Interviewer: What is the target, and where does the binder sit on it?

Designer: It is a RelE/ParE family toxin from a type II toxin-antitoxin system in Roseobacteraceae. The site is a mostly helical surface, with nonpolar side chains among charged ones, plus a strand near the N-terminus.

Interviewer: Here is the target sequence: MKPKRVTPAADEALAAIFDYINADNPEAAARYYSTALDTFFGLPDGFVPHRASDSLPEVIRALPVPGFGGYTLRIAILDDAVYLITALRPGLTDKMKDDRTLPGWDEV

And here is the starting design, an 85-residue minibinder: DKLKKAAKKLKKVLKKLEKALKSPKKPTKELKKVYKETKKEVSEIKQAAEEAEENGNGDDIKEFRDLLIEYYSLLAALRKKLRAN

Structure prediction before any mutation:
Amino acid sequence: MKPKRVTPAADEALAAIFDYINADNPEAAARYYSTALDTFFGLPDGFVPHRASDSLPEVIRALPVPGFGGYTLRIAILDDAVYLITALRPGLTDKMKDDRTLPGWDEV
Amino acid sequence: DKLKKAAKKLKKVLKKLEKALKSPKKPTKELKKVYKETKKEVSEIKQAAEEAEENGNGDDIKEFRDLLIEYYSLLAALRKKLRAN
């Protein structure tokens, strides 16, 4: 089983989303953070989620965060590890999603 | 037992943050320093714990994540205090 790693950009994105939700609903912010990490680290070995974008490398996949509609994770499935690249809030255009994914991708 | 060590270090960071938040009339510059230093320290704690978090005991993982959630809550409170100044 490949190790799972969280990029620095992904850590920052999770913290920013936590902060965004926490402004109105601290309990939901806690659930988001726990659910996002459980979703990423609990990804079954060999499972390949949907491709995140035609404009990004095929290895970059999208993973929904259960219970948080429109919130997604971006991961990269590489030979050495599965990386959490970033986390995205709802309401972003496709270009914004890709642009926010690139910094984490540059760290792998 | 790397995860328990990381949790212990994180508890010390939480105490530092709580103390900073409880201190009346702390200078803004000092609060900004605490903010930056604790973020760096927690980044190092998370990095050291990464492999153990993936392979660790479920109860220890939950404790560590609960501490991280508290950390982010205290950071948000500190950011709010910094904005008020």
């Amino acid at each position: 089983m490949k190790p799972k790693r969280v990029t620095p950009a992904a850590d920052e994105a999770l913290a920013a989303i936590f902060d965004y939700i926490n402004a109105d609903n601290p309990e939901a912010a806690a659930r988001y953070y726990s659910t996002a990490l459980d979703t990423f680290f609990g990804l079954p070995d060999g499972f390949v989620p949907h491709r995140a974008s035609d404009s990004l490398p095929e290895v970059i996949r999208a993973l929904p965060v259960p219970g948080f509609g429109g919130y997604t994770l971006r991961i990269a499935i590489l030979d050495d590890a599965v990386y959490l690249i970033t986390a995205l809030r709802p309401g972003l255009t496709d270009k914004m999603k890709d642009d926010r994914t690139l910094p984490g991708w540059d760290e792998v | 037992d790397k995860l328990k060590k990381a949790a212990k270090k994180l508890k010390k960071v939480l105490k530092k943050l709580e103390k900073a938040l409880k201190s009346p009339k702390k200078p803004t510059k000092e609060l900004k320093k605490v903010y930056k230093e604790t973020k760096k320290e927690v980044s190092e704690i998370k990095q050291a714990a990464e492999e153990a978090e993936e392979n660790g005991n479920g109860d220890d993982i939950k404790e560590f994540r609960d501490l991280l959630i508290e950390y982010y809550s205290l950071l948000a409170a500190l950011r709010k205090k910094l904005r008020a100044n």

What kind of evidence do we have?

Designer: Nothing here is measured; the structures and outcomes are all computed predictions.

Interviewer: The first change is E54K, in binder helix 2. The glutamate rests against target P3 and K4 and hydrogen-bonds to the K4 backbone. Does lysine improve predicted binding?

Designer: No, it is a predicted regression, and the binder has no reliable placement. A positive charge may be unwelcome beside target K4 and R5. The starting sequence remains our working design.

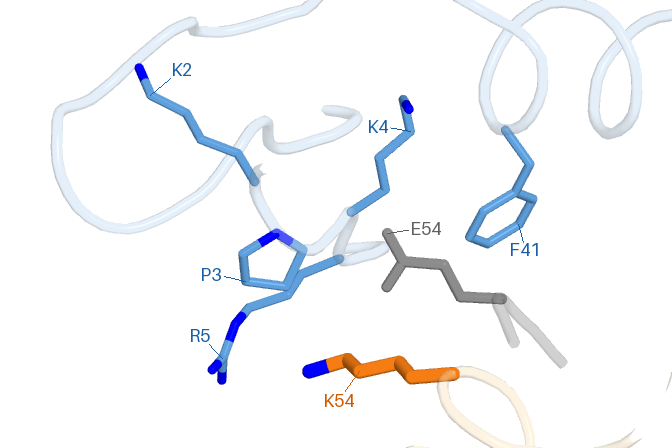
E54K near target K2, P3, K4, R5 and F41, with the old side chain gray, the new one orange and target residues blue. Throughout, dashed lines are the polar contacts of just the one model drawn; some don't hold up in repeat predictions, and the text doesn't count them.

Interviewer: Say we put Y35E into helix 2, where the tyrosine has no consistent contact with the target. Gain, loss, or no real change?

Designer: No real change is predicted, so we keep tyrosine. Glutamate doesn't engage the target either. Elsewhere, binder R79 loses its salt bridge to target D19, which suggests that pairing isn't decisive here.

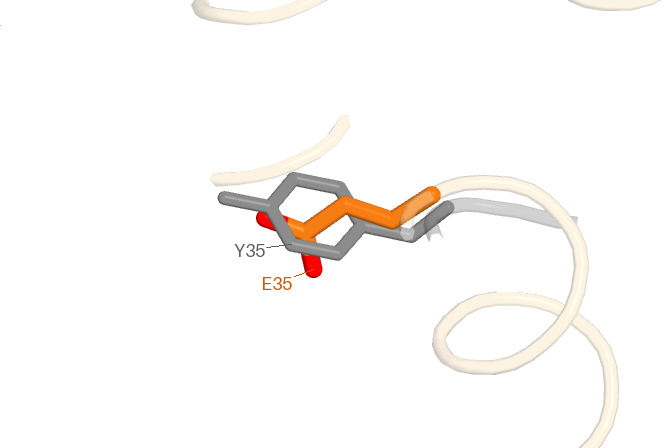
Y35E, with no target residue near enough to draw.

Interviewer: I69, in binder helix 3, lies against target F18, A30 and Y33. Can I order I69K without expecting to lose binding?

Designer: No, binding is predicted to drop, and the binding pose becomes uncertain. Burying a charge against that nonpolar patch is probably costly.

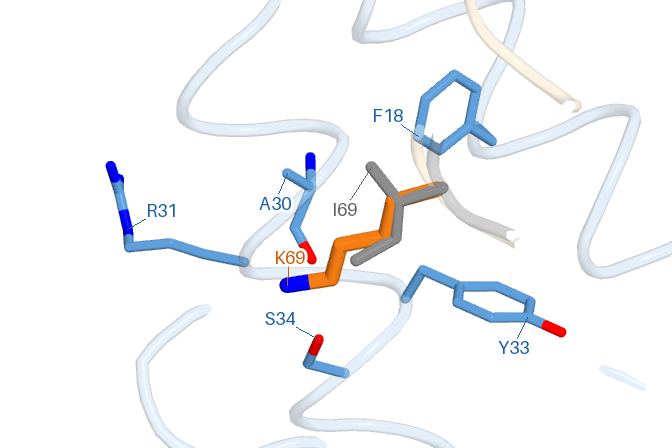
I69K laid onto the earlier design's pose, with target F18, A30, R31, Y33 and S34.

Interviewer: Binder E50, in helix 2, leans on target R5 and hydrogen-bonds to the backbone of V6. Is E50D an improvement?

Designer: No, predicted binding is neither better nor worse. The retained negative charge may help, but the variant can't be placed with confidence, so that reading is tentative. E50 stays.

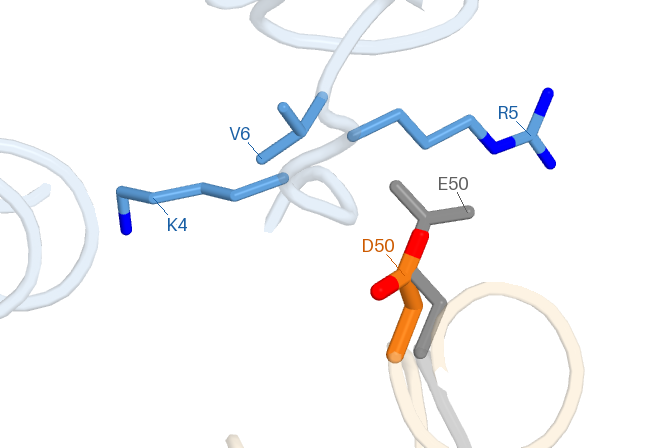
E50D beside target K4, R5 and V6.

Interviewer: Suppose we make A76Y in helix 3, where alanine just grazes target D19 and N22. Gain, loss, or neither?

Designer: A predicted loss, with no dependable pose. There may be too little room for an aromatic ring.

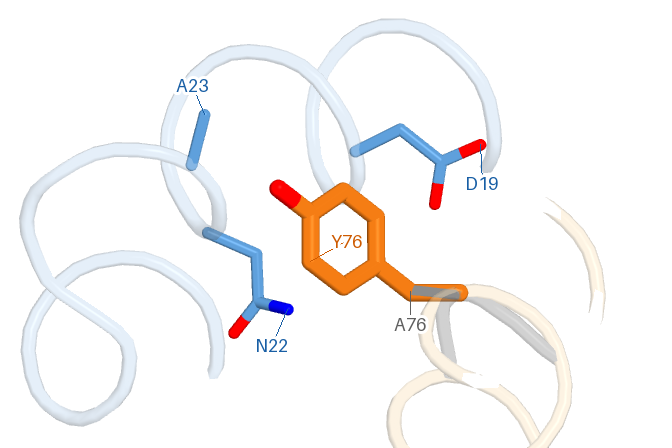
A76Y near target D19, N22 and A23.

Interviewer: Could I safely order A76L, replacing that same lightly touching alanine with leucine?

Designer: No, binding is expected to fall, and again the placement is unclear. Both larger residues do worse, suggesting a tight spot or a polar edge unsuited to greasy bulk. We keep alanine.

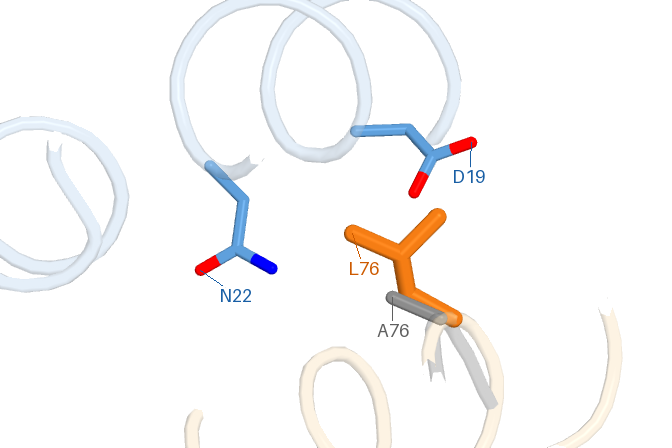
A76L laid onto the earlier design's pose, beside target D19 and N22.

Interviewer: Binder Y72, in helix 3, sits against target A15, F18 and Y33. Does Y72M represent an improvement?

Designer: Yes, a large predicted improvement, and it enters the working design. Methionine meets the same residues, while binder E54 loses touch with target P3, and binder I69 with target Y33. The contacts alone don't explain the gain; perhaps a flexible, nonpolar chain fits this patch better than a rigid ring bearing a hydroxyl.

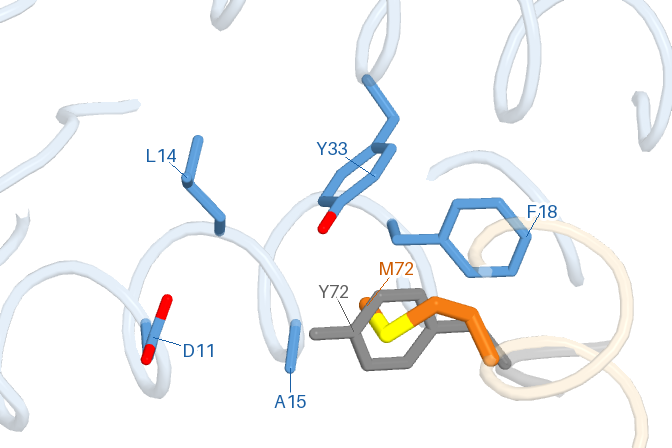
Y72M among target D11, L14, A15, F18 and Y33.

Interviewer: Say we introduce Q47N in helix 2, where glutamine makes no lasting target contact. Does predicted binding rise, fall or hold?

Designer: It holds in the prediction. Asparagine also stays clear of the target, so shortening the amide probably matters little. Q47 remains.

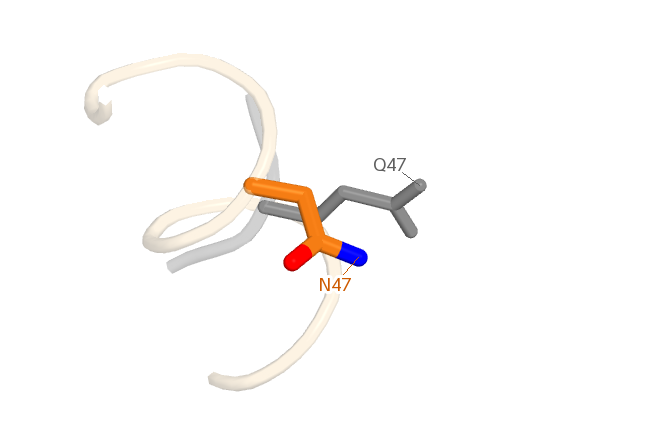
Q47N, with no target residue within drawing range.

Interviewer: In the working design, E54 now lies against target K4, with a salt bridge and a backbone hydrogen bond to it. Can I order E54A without worry?

Designer: Yes, binding is predicted to improve, and we carry it forward. Alanine gives up those interactions and only brushes target F41, so the contacts offer no clear explanation. A small residue may let the helix settle more comfortably.

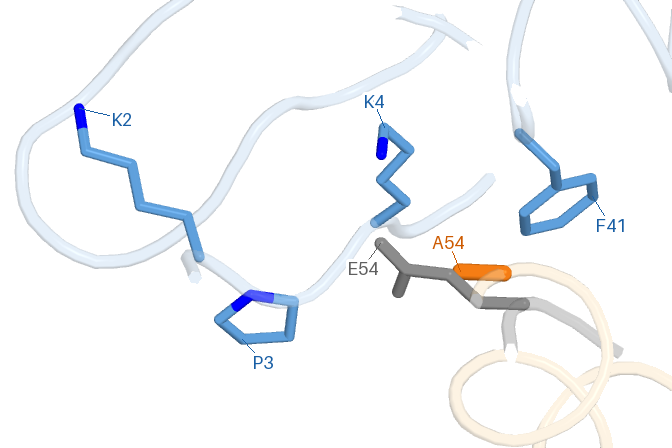
E54A near target K2, P3, K4 and F41.

Interviewer: Next door in helix 2, binder E53 rests on target F41. Is E53Q an improvement?

Designer: No, computed binding is about the same, so E53 stays. Glutamine also rests on F41, suggesting that this contact depends on the side chain's shape more than its negative charge.

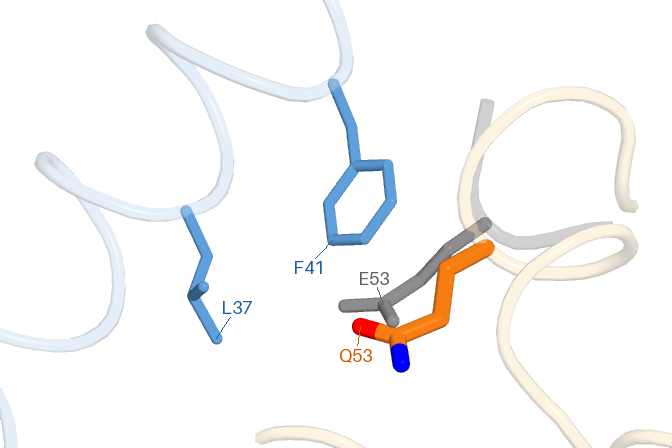
E53Q beside target L37 and F41.

Interviewer: Binder N55, also in helix 2, only skims target M1. With N55T, is it gain, loss, or no real change?

Designer: No real change in the prediction. Threonine has no persistent target contact, so the touch on M1 probably contributes little. We retain N55.

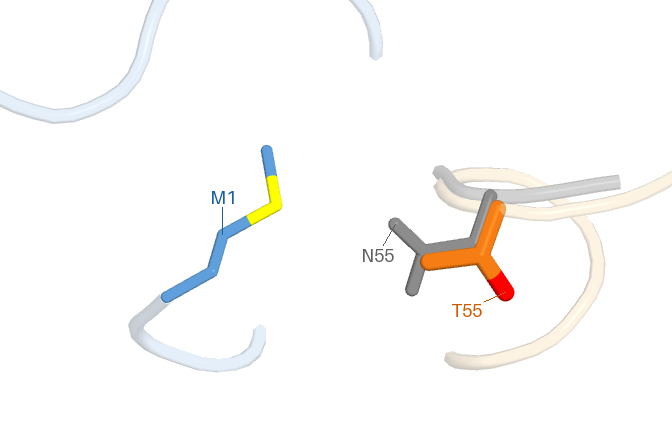
N55T near target M1.

Interviewer: Back to binder E53 and its contact with target F41. Can I order E53R and expect to keep binding?

Designer: No, predicted binding drops. Arginine trades F41 for a salt bridge to target D38, and binder R65 gains a hydrogen bond to target S34. But binder E50 loses its hold on target R5 and V6. The new pairing may draw the binder away from the strand, costing more than it brings.

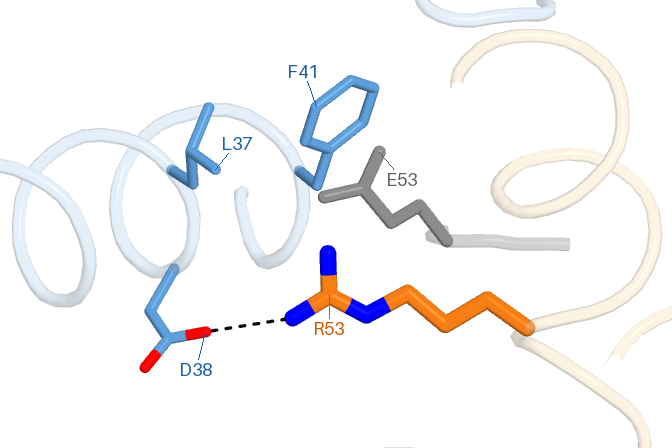
E53R with target L37, D38 and F41.

Interviewer: Binder K46, in helix 2, forms a salt bridge with target D11. Does K46A improve matters?

Designer: No, it is a large predicted regression. Alanine makes no stable contact with the target. The likely cause is the missing charge pair, which needs both lysine's reach and its positive charge. K46 stays.

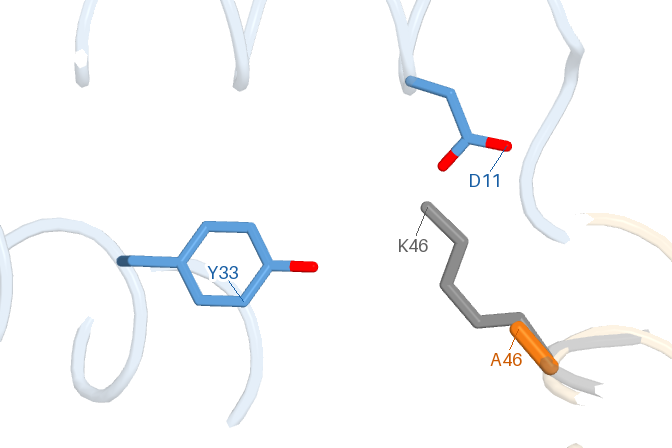
K46A near target D11 and Y33.

Interviewer: Say this round brings A54F, replacing the alanine that brushes target F41. Gain, loss, or neither?

Designer: A large predicted loss. Phenylalanine presses against target K4, while binder L68 loses contact with target Y33. The ring may lever the binder out of position. That would fit alanine faring better than glutamate here, and lysine faring worse than glutamate, perhaps because it adds repulsion to length.

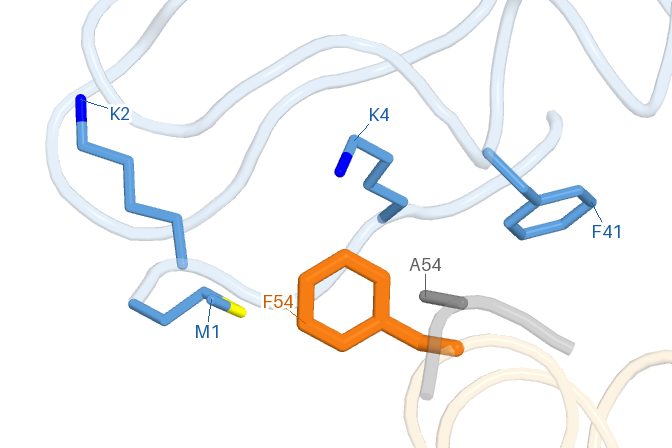
A54F among target M1, K2, K4 and F41.

Interviewer: That L68, in binder helix 3, touches target Y33 in the working design. Is L68F safe to order?

Designer: No, binding is expected to weaken. Phenylalanine still meets Y33, and binder I69 even gains contacts with target F18 and Y33. Those contacts don't account for the decline, so more touching isn't automatically a better fit. Leucine stays.

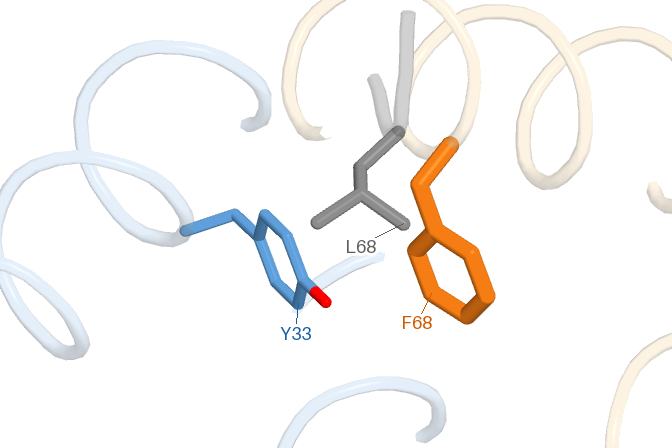
L68F beside target Y33.

Interviewer: Binder E50 now lies against target R5 and F41 and hydrogen-bonds to the V6 backbone. Is E50Q an improvement?

Designer: No, a predicted regression. Glutamine keeps the hydrogen bond and the R5 contact, and leans on V6 in place of F41. Since aspartate was roughly neutral in an earlier design, the negative charge near target R5 may be what matters. We keep glutamate.

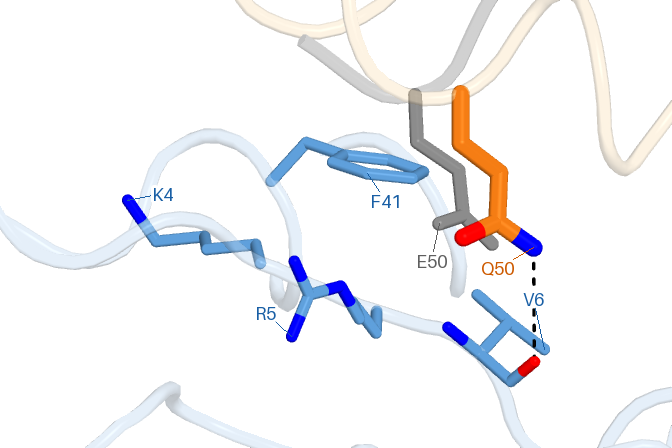
E50Q with target K4, R5, V6 and F41.

Interviewer: Suppose we engineer S73F into helix 3, where serine makes only glancing contact with target F18. Gain, loss, or no real change?

Designer: A predicted gain, and it joins the working design. Phenylalanine nestles against target F18, N22, P26 and A30. Its ring probably covers a largely nonpolar surface that serine is too small and polar to use.

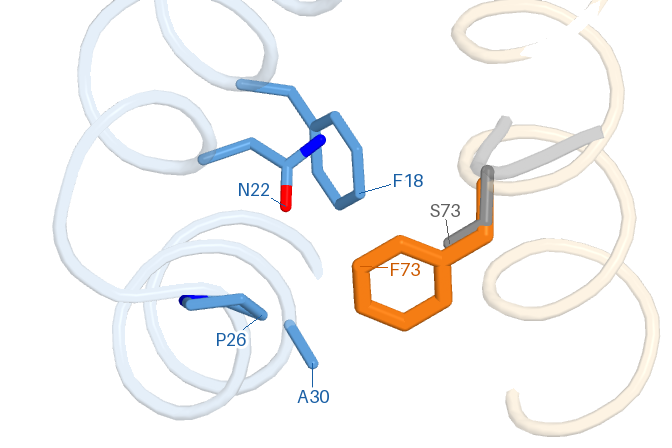
S73F among target F18, N22, P26 and A30.

Interviewer: Binder R65, in helix 3, lies along target S34 and L37, hydrogen-bonds to the S34 backbone and forms a salt bridge with D38. Can I order R65N without concern?

Designer: No, predicted binding falls sharply. Asparagine scarcely reaches L37 and D38. Arginine seems to serve this spot twice over, with a long stem for packing and a charged tip for polar partners. R65 stays.

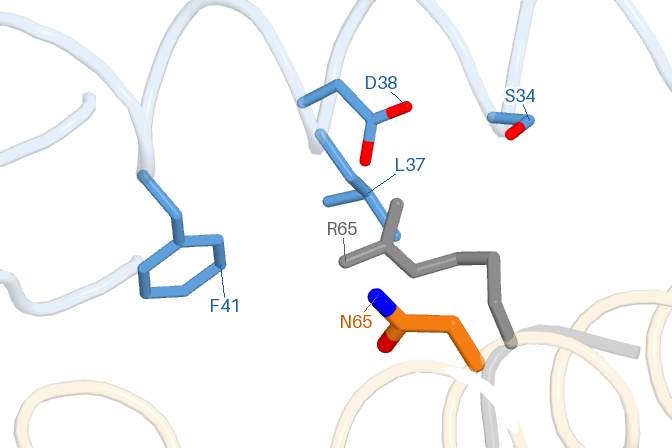
R65N near target S34, L37, D38 and F41.

Interviewer: Which design comes out best overall?

Designer: The one carrying Y72M, E54A and S73F. It is predicted to bind far better than the start, and its interface is modelled with confidence. Its sequence is: DKLKKAAKKLKKVLKKLEKALKSPKKPTKELKKVYKETKKEVSEIKQAAEEAEANGNGDDIKEFRDLLIEYMFLLAALRKKLRAN

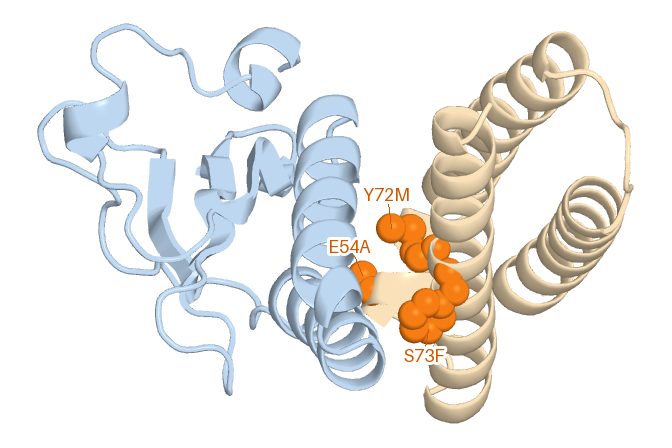
The final complex, with the target pale blue, the binder pale orange and side chains that differ from the start as orange spheres.

Interviewer: So what does this target want from a binder?

Designer: The predictions favor a nonpolar center on binder helix 3. That means flexible methionine at 72 against target A15, F18 and Y33, and an aromatic ring at 73 against target F18, N22, P26 and A30. Beside them, isoleucine is preferred to lysine at 69, and leucine to phenylalanine at 68.

Around that center, they favor long, complementary charged residues: binder K46 for target D11, binder R65 for target D38, and an acid at binder 50 by the target's R5 and V6. Glutamate or glutamine at binder 53 can cover target F41. The final model also pairs binder K39 with target E12 and binder R79 with target D19, though neither position is tested directly.

Interviewer: And what should a binder avoid?

Designer: The predictions argue against bulk at binder positions 54 and 76, where alanine does best among the residues tried, and against positive charge at 53, 54 or 69. They also disfavor neutralizing E50 and strongly disfavor short, neutral replacements for K46 and R65. The changes at 35, 47 and 55 make little computed difference, so the predictions favor attention to fit and charge where the helices actually meet the target.